A binder for the helix-and-loop face of a UPF0149 family protein

Let's begin with the chemical problem. Our target is a UPF0149 family protein from Pasteurellaceae, and the sequence shown may be one domain of it. The site combines a helix and nearby loops. The helix carries several glycines, which leave room for a close approach, alongside greasy phenylalanine and leucine side chains and one exposed glutamate. The loops add more nonpolar surface, much of it aromatic. A binder has to cover all that grease, fit closely where the glycines are, and deal sensibly with the charge.

The target sequence is: MSDILSYDELEQKLRHATIPVTAAELHGFLTGLICGGASEQKWPIFMNEFTNNGEAYPTALLKEVSALYHDIQHSLEDIDSFNFQLFLPE

Our binder is a 90-residue minibinder, and it starts as: MIRFVFEVRDRETDRFAELYEDDDFLYIVLETPDGEIRVRRLPIKKENVLRDPEGYRVLKFVLMAILITGKLRPNPDVLDFDLSEFLRRR

A model of the two together, with the target as the first chain:
Amino acid sequence: MSDILSYDELEQKLRHATIPVTAAELHGFLTGLICGGASEQKWPIFMNEFTNNGEAYPTALLKEVSALYHDIQHSLEDIDSFNFQLFLPE
Amino acid sequence: MIRFVFEVRDRETDRFAELYEDDDFLYIVLETPDGEIRVRRLPIKKENVLRDPEGYRVLKFVLMAILITGKLRPNPDVLDFDLSEFLRRR
Repeated sequence: MSDILSYDELEQKLRHATIPVTAAELHGFLTGLICGGASEQKWPIFMNEFTNNGEAYPTALLKEVSALYHDIQHSLEDIDSFNFQLFLPE
Repeated sequence: MIRFVFEVRDRETDRFAELYEDDDFLYIVLETPDGEIRVRRLPIKKENVLRDPEGYRVLKFVLMAILITGKLRPNPDVLDFDLSEFLRRR
């Protein structure tokens, strides 16, 4: 929780890094990668390719996005609790 | 009842990932590279995604990611689900 960005925080960081997807779109993409079973080694590569024209995310941002990815992963594995939610604009 | 919402297709292989809905939930259907059909229920209530028009755009990114991975991890609730209903629409 303390490591997880809010929608607004993530959106601002994506804009500062000139990454051409919204926070909601990135969250959805990460969710889909997890549902497809992307490996720990491959998900950042898929993310870079499909959300940032193949360019890596800045290192600090990548750490924060990785925390988000793993939080989504835990939420989806716990289907009985229904804790998962997509990031959507308010 | 289960209704088709939209799909994403890989232009090179014509493989698809599709979104279906019932009253409460959303379901993803994937054609794997081997030509098999996989179905997974998203562990989120449909209304939490679709009350915002951007929800459909986010779900498009989910489908894109799943299509890229070429896999869809099942969950126990979906394994008992009869796929023939989805296939009749196609």

The structures and the outcomes are all computed, not measured, so experiments could tell a different story.

In the starting model, one binder helix lies along the target's helix, from Ala24 to Gly36, while a binder loop around Pro43 and Ile44 reaches the target's loops. Each mutant is compared with the baseline, the best design so far.

Here P43T is examined, proline to threonine at position 43. Predicted binding to the target is diminished by it, so the baseline stays. Pro43 sits in a binder loop, against the target's Leu76 and Ile79. The model finds no dependable placement for Thr43. A plausible reason is that threonine brings a polar hydroxyl to a nonpolar patch.

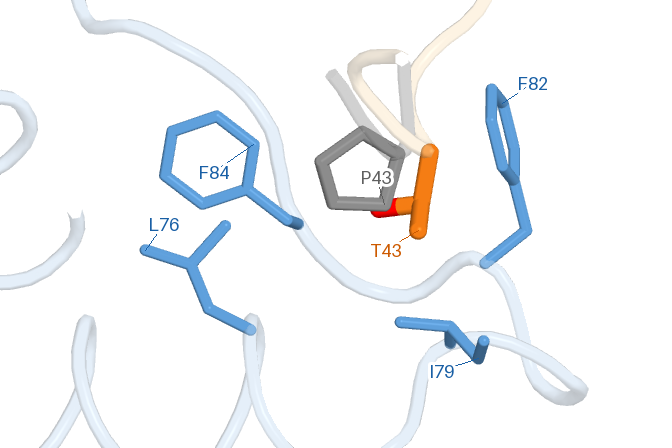
P43T in close-up, with the old side chain in gray, the new one in orange, and target residues including Leu76 and Ile79 in blue; the variant is laid onto the earlier design's pose. In every panel, a dashed line is a polar contact in that particular model; the text goes by what most predictions agree on, which may be fewer bonds.

Here's what F61K and L72K together do to this binder: they lower predicted affinity, and by a large margin. The baseline is unchanged. Phe61, on the binder's helix, covers the target's Val21, Glu25 and Phe29, and Leu72, in a loop, touches Cys35. Neither lysine is placed reliably. Putting two charges where nonpolar side chains were probably hurts, though the pair can't be separated.

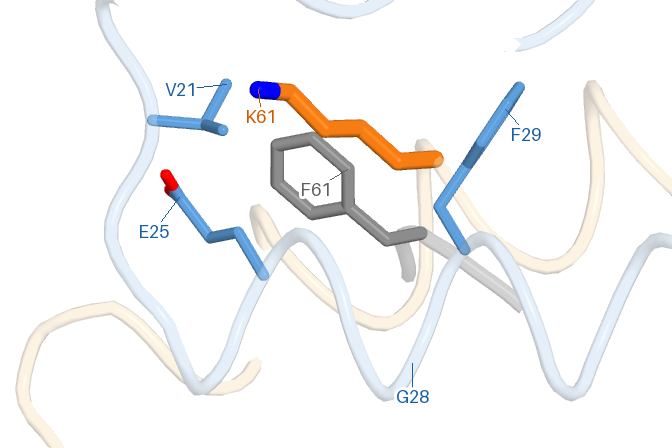
F61K in close-up, with Val21, Glu25, Gly28 and Phe29 of the target.

Once E54D and L59E are in the sequence, affinity is predicted to be far lower, and we keep the baseline. Both residues are on the binder's helix. Glu54 has no steady partner on the target, and Leu59 only grazes Leu86. The new contacts can't be read with confidence. The likelier culprit is a charge arriving beside Leu86, but that is an inference, since the two substitutions came together.

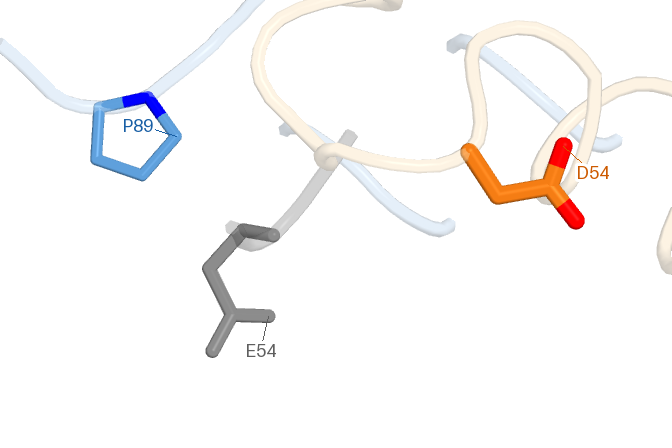
E54D in close-up near the target's Pro89, with the variant laid onto the earlier design's pose.

Carrying A65I and I68F, the binder is expected to attach to the target much less firmly. The baseline stands. Ala65 nestles against Phe29, Gly32 and Leu33 of the target, and Ile68, one helical turn along, meets Phe29, Phe46 and Phe50. The model can't settle either new side chain. Both are larger than what they replace, so crowding is a reasonable guess.

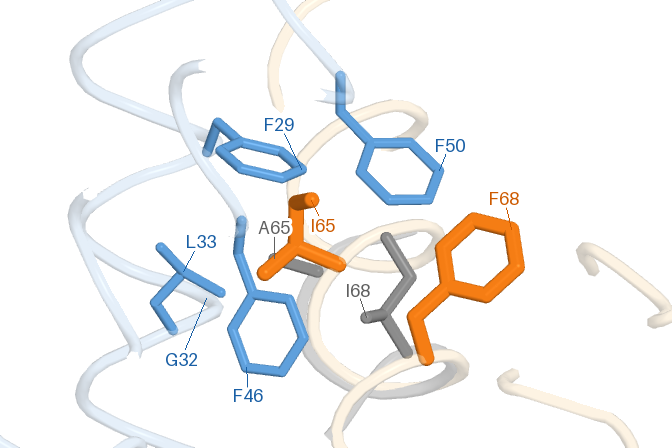
A65I and I68F in close-up, with target residues including Phe29, Gly32 and Phe46, the variant laid onto the earlier design's pose.

When I68P is applied, contact with the target should weaken, by the model's reckoning, and the mutant is set aside. This is the same Ile68, facing the three phenylalanines, now tested alone. Pro68 has no trustworthy placement. Proline fits poorly within a helix, so the substitution may disturb the helix as well as remove a good nonpolar side chain.

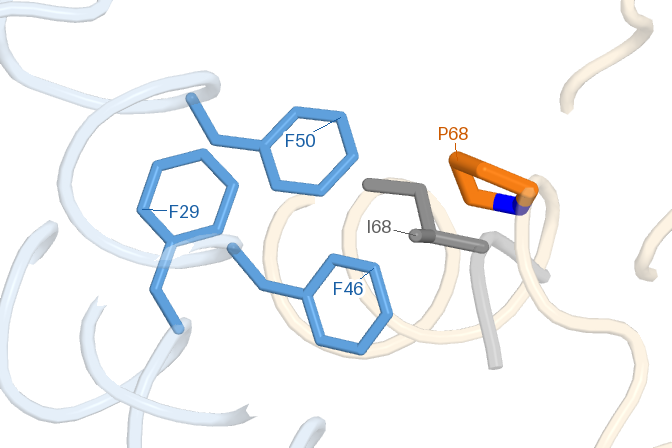
I68P in close-up, with Phe29, Phe46 and Phe50 of the target.

With F25Y and L72E, the overall complex seems more loosely bound in the prediction, so the baseline holds. Phe25, on a binder strand, lightly touches the target's Phe82, while Leu72 rests on Cys35. Neither replacement gives a contact we can rely on. Glutamate's charge suits a nonpolar contact badly, which may be part of the answer, but tyrosine's share is unknown.

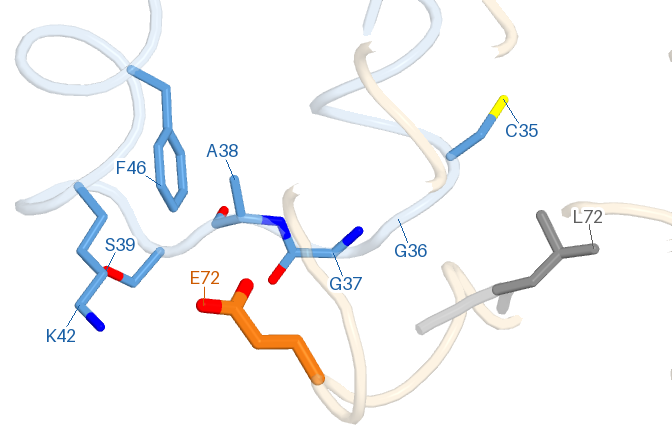
L72E in close-up, with target residues including Cys35, Gly36 and Gly37, the variant laid onto the earlier design's pose.

Here R40I and P43W are examined together. Predicted binding is strongly diminished by them, and the baseline remains. Arg40, on a strand, makes only light contact with the target's Cys35 and Leu76; Pro43 is the loop residue against Leu76 and Ile79. Both new side chains are left without a reliable position. Tryptophan is nonpolar enough for this patch, but it may simply be too big for it.

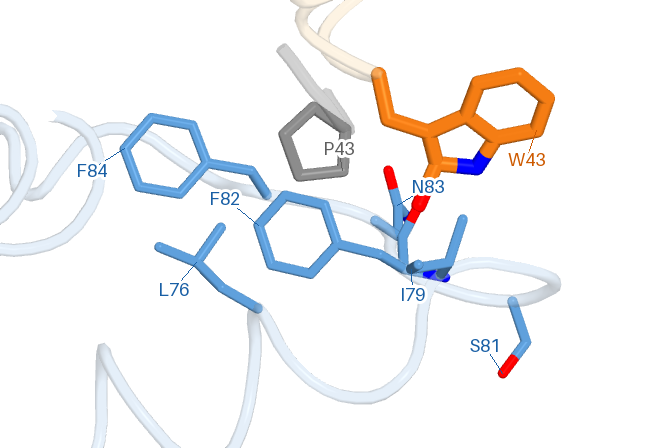
P43W in close-up, with target residues including Leu76, Ile79 and Phe82.

Here's what F61D does to this binder: it lowers predicted affinity a great deal, and we don't carry it forward. Now position 61 is tested by itself. Phe61 lies over Val21, Glu25 and Phe29, and Asp61 can't be placed with confidence. Aspartate is small and negatively charged, so it likely gives up the nonpolar cover and also faces Glu25, which has the same charge.

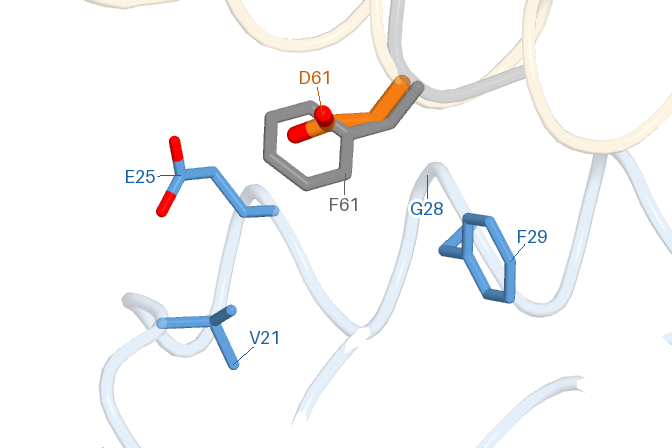
F61D in close-up, with Val21, Glu25, Gly28 and Phe29 of the target.

Once R57L is in the sequence, predicted affinity will be lower, and the baseline stays put. Arg57, on the binder's helix, forms a salt bridge with the target's Glu25. Leu57 still leans on Glu25, but an uncharged side chain can't keep the salt bridge. Losing it is the simplest explanation for this mutant.

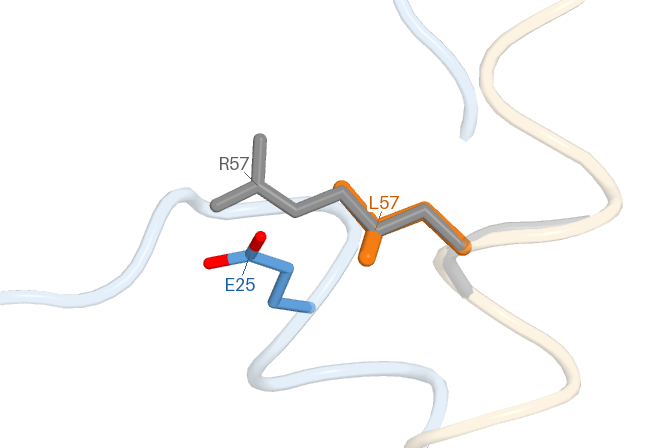
R57L in close-up, with Glu25 of the target.

Carrying I44L, the binder is predicted to attach to the target more firmly, and this mutant becomes the new baseline. Ile44 sits in the loop against the target's Phe84 and Gln85. Leu44 keeps Phe84 and gives up the contact with Gln85. The two side chains are equally greasy and differ only in shape, so leucine's branching may suit Phe84 better. The contact list alone doesn't prove that.

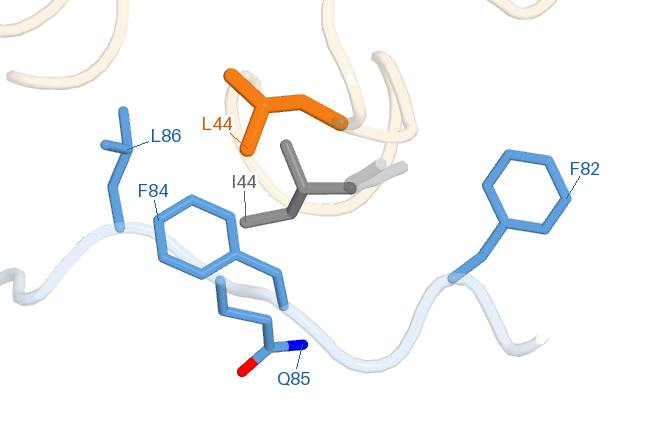
I44L in close-up, with Phe82, Phe84, Gln85 and Leu86 of the target.

When P43D and L72I are applied, contact with the target should weaken severely, according to the model. The baseline, now with Leu44, is kept. Pro43 still covers Leu76 and Ile79, and Leu72 lightly touches Cys35 and Gly36. The model commits to neither replacement. A charged aspartate on that nonpolar patch is the more obvious liability, whereas isoleucine for leucine is a mild change, but they were tested only as a pair.

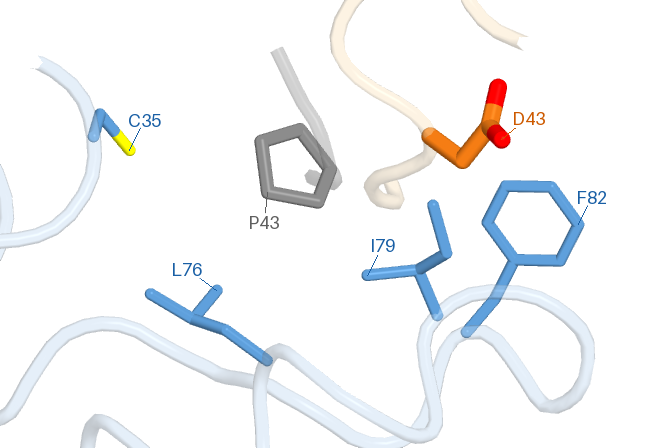
P43D in close-up, with target residues including Leu76 and Ile79, the variant laid onto the earlier design's pose.

With A65G and I66T, the overall complex seems more tightly bound in the prediction, and both substitutions join the baseline. Gly65 now only brushes Phe29, Gly32 and Leu33. Ile66 had covered Gly32 and Cys35; Thr66 stays on Gly32, with its side chain hydrogen-bonding to that glycine's backbone and its own backbone bonding there too. Nearby, the binder's Ile28 and Arg40 pick up Cys35, and Phe61 reaches Gly28, while Ile68 lets go of Phe50. Less bulk and a new polar bond may both help, but the pair shares the credit.

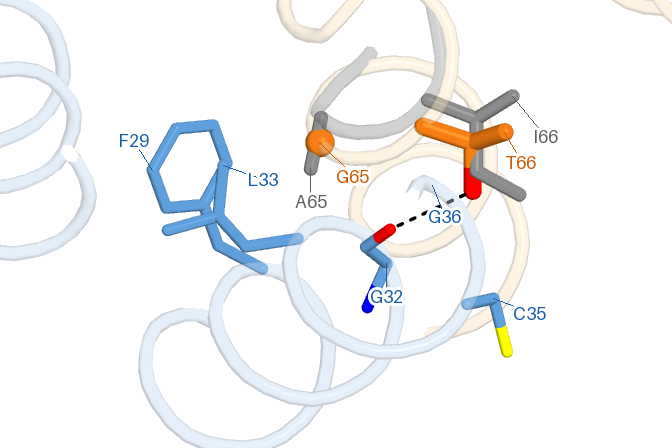
I66T and A65G in close-up, with target residues including Phe29, Gly32 and Cys35.

Here V78I is examined. Predicted binding to the target is essentially unaffected by it, so the baseline keeps Val78. This loop residue has no steady contact with the target, before or after. One more methyl group with nothing to press against would be expected to change little.

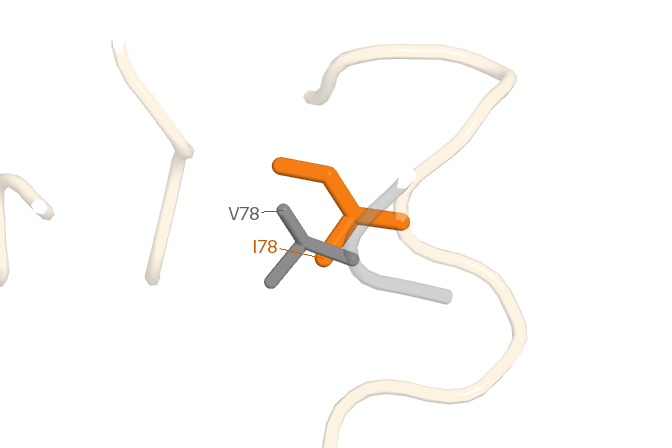
V78I in close-up, with no target residue close enough to be drawn.

Here's what L44A and L59R do to this binder: they lower predicted affinity sharply, and the baseline keeps both leucines. Leu44 now covers Phe84 and Leu86, and Leu59 grazes Leu86 from the helix. No dependable contacts emerge for Ala44 or Arg59. Alanine offers much less nonpolar surface, and arginine brings charge to a greasy spot. Either could be responsible.

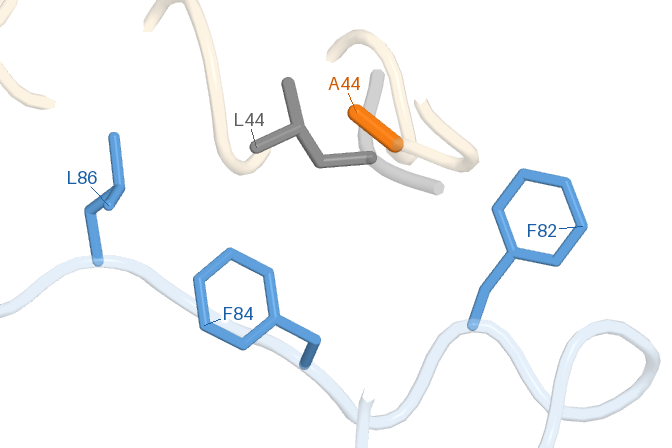
L44A in close-up, with Phe82, Phe84 and Leu86 of the target, the variant laid onto the earlier design's pose.

Once F25L, R57D, V58S and P74M are in the sequence, predicted affinity will be higher, and all four enter the baseline. Leu25 keeps the contact with Phe82. Asp57 gives up the salt bridge and sits near Glu25 with the same charge, which looks unfavorable. Ser58 keeps Ala24 and Leu86, drops Leu88, and its side chain hydrogen-bonds to Ala24's backbone. Met74, like Pro74, has no steady contact. Elsewhere, the binder's Arg41 gains a side-chain hydrogen bond to Ile79's backbone and a salt bridge with Asp80, and Pro43 reaches Phe84. These gains may outweigh the cost at 57, but no single substitution can claim the result.

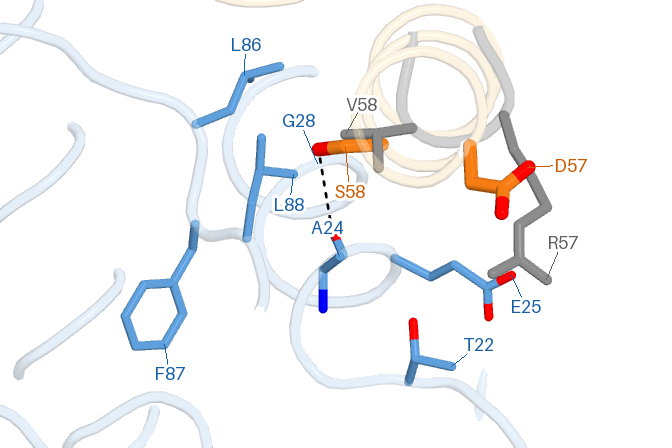
V58S and R57D in close-up, with target residues including Ala24, Glu25 and Leu86.

Carrying L42I and N75E, the binder is predicted to attach to the target less firmly, and neither is kept. Leu42 barely meets Cys35, while Ile42 settles on Phe84. Asn75 rests on Ile79, and Glu75 loses that contact. Thr69 gains a side-chain hydrogen bond to Gly36's backbone and touches Ala38, but Arg41 loses its bond to Ile79 and Pro43 loses Phe84. Those losses may outweigh the gains.

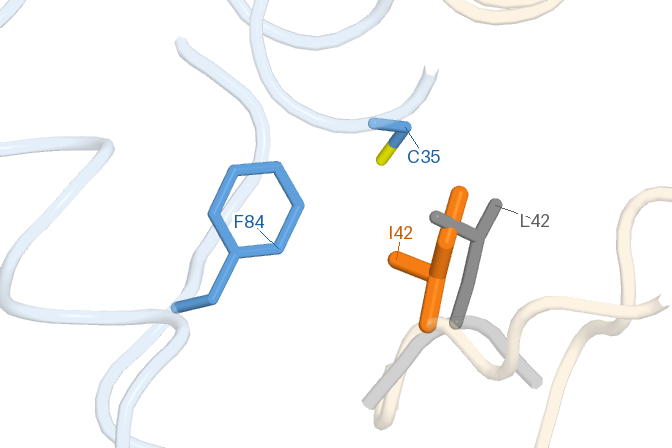
L42I in close-up, with Cys35 and Phe84 of the target.

When M64K is applied, contact with the target should persist about unchanged, the model suggests, and the baseline keeps Met64. On the helix, Met64 only skims Phe29, whereas Lys64 lies against Phe50. Meanwhile, Arg41 loses its hydrogen bond to Ile79's backbone. One modest gain and one modest loss may roughly cancel.

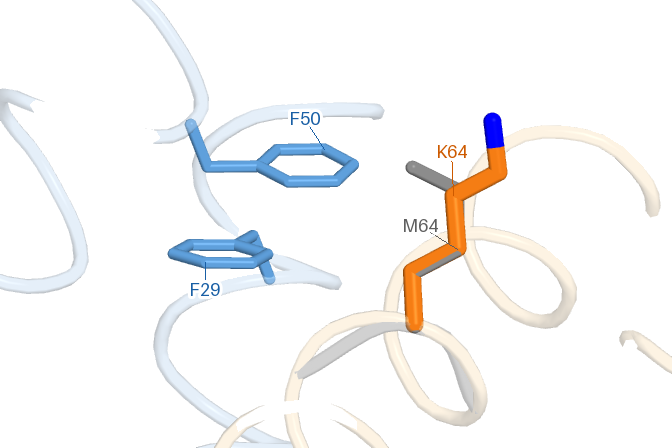
M64K in close-up, with Phe29 and Phe50 of the target.

So the overall best is the baseline carrying F25L, I44L, R57D, V58S, A65G, I66T and P74M, predicted to bind far better than the start: MIRFVFEVRDRETDRFAELYEDDDLLYIVLETPDGEIRVRRLPLKKENVLRDPEGYDSLKFVLMGTLITGKLRMNPDVLDFDLSEFLRRR

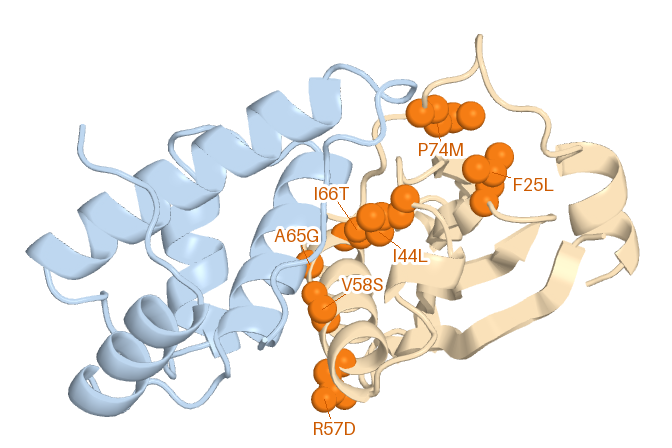
The whole final complex, with the target in pale blue, the binder in pale orange, and the side chains that differ from the start as orange spheres.

What does this target want from a binder? On the helix, the predictions favor a large nonpolar side chain at 61, over Val21, Glu25, Gly28 and Phe29; aspartate there fails badly by itself. Position 68 faces Phe29, Phe46 and Phe50 and favors isoleucine; proline alone is worse, and phenylalanine fared badly only alongside A65I. Beside the target's Gly32, the favored pair is glycine at 65 and threonine at 66, small and able to hydrogen-bond, though their separate shares are unknown.

In the loops, leucine at 44 is favored over isoleucine against Phe84. Proline at 43 suits Leu76 and Ile79: threonine alone is worse, and tryptophan and aspartate both failed in company. Leucine at 72 also looks worth keeping near Cys35, but every test there was paired. The same caution applies to charge at 59, near Leu86.

Position 57 is unresolved. Leucine loses to arginine in a direct comparison, yet aspartate sits in the best design as one of four changes, so its own effect is unknown. Serine at 58 and the Arg41 contacts with Ile79 and Asp80 arrived in that same group. Positions 64 and 78 tolerate the one change tried at each.

In short, the predictions favor nonpolar cover over the target's greasy patches, small or hydrogen-bonding residues along its glycines, and polar groups only where they find a partner. They advise against charge on nonpolar contacts, proline within the binding helix, and extra bulk where the two helices meet closely.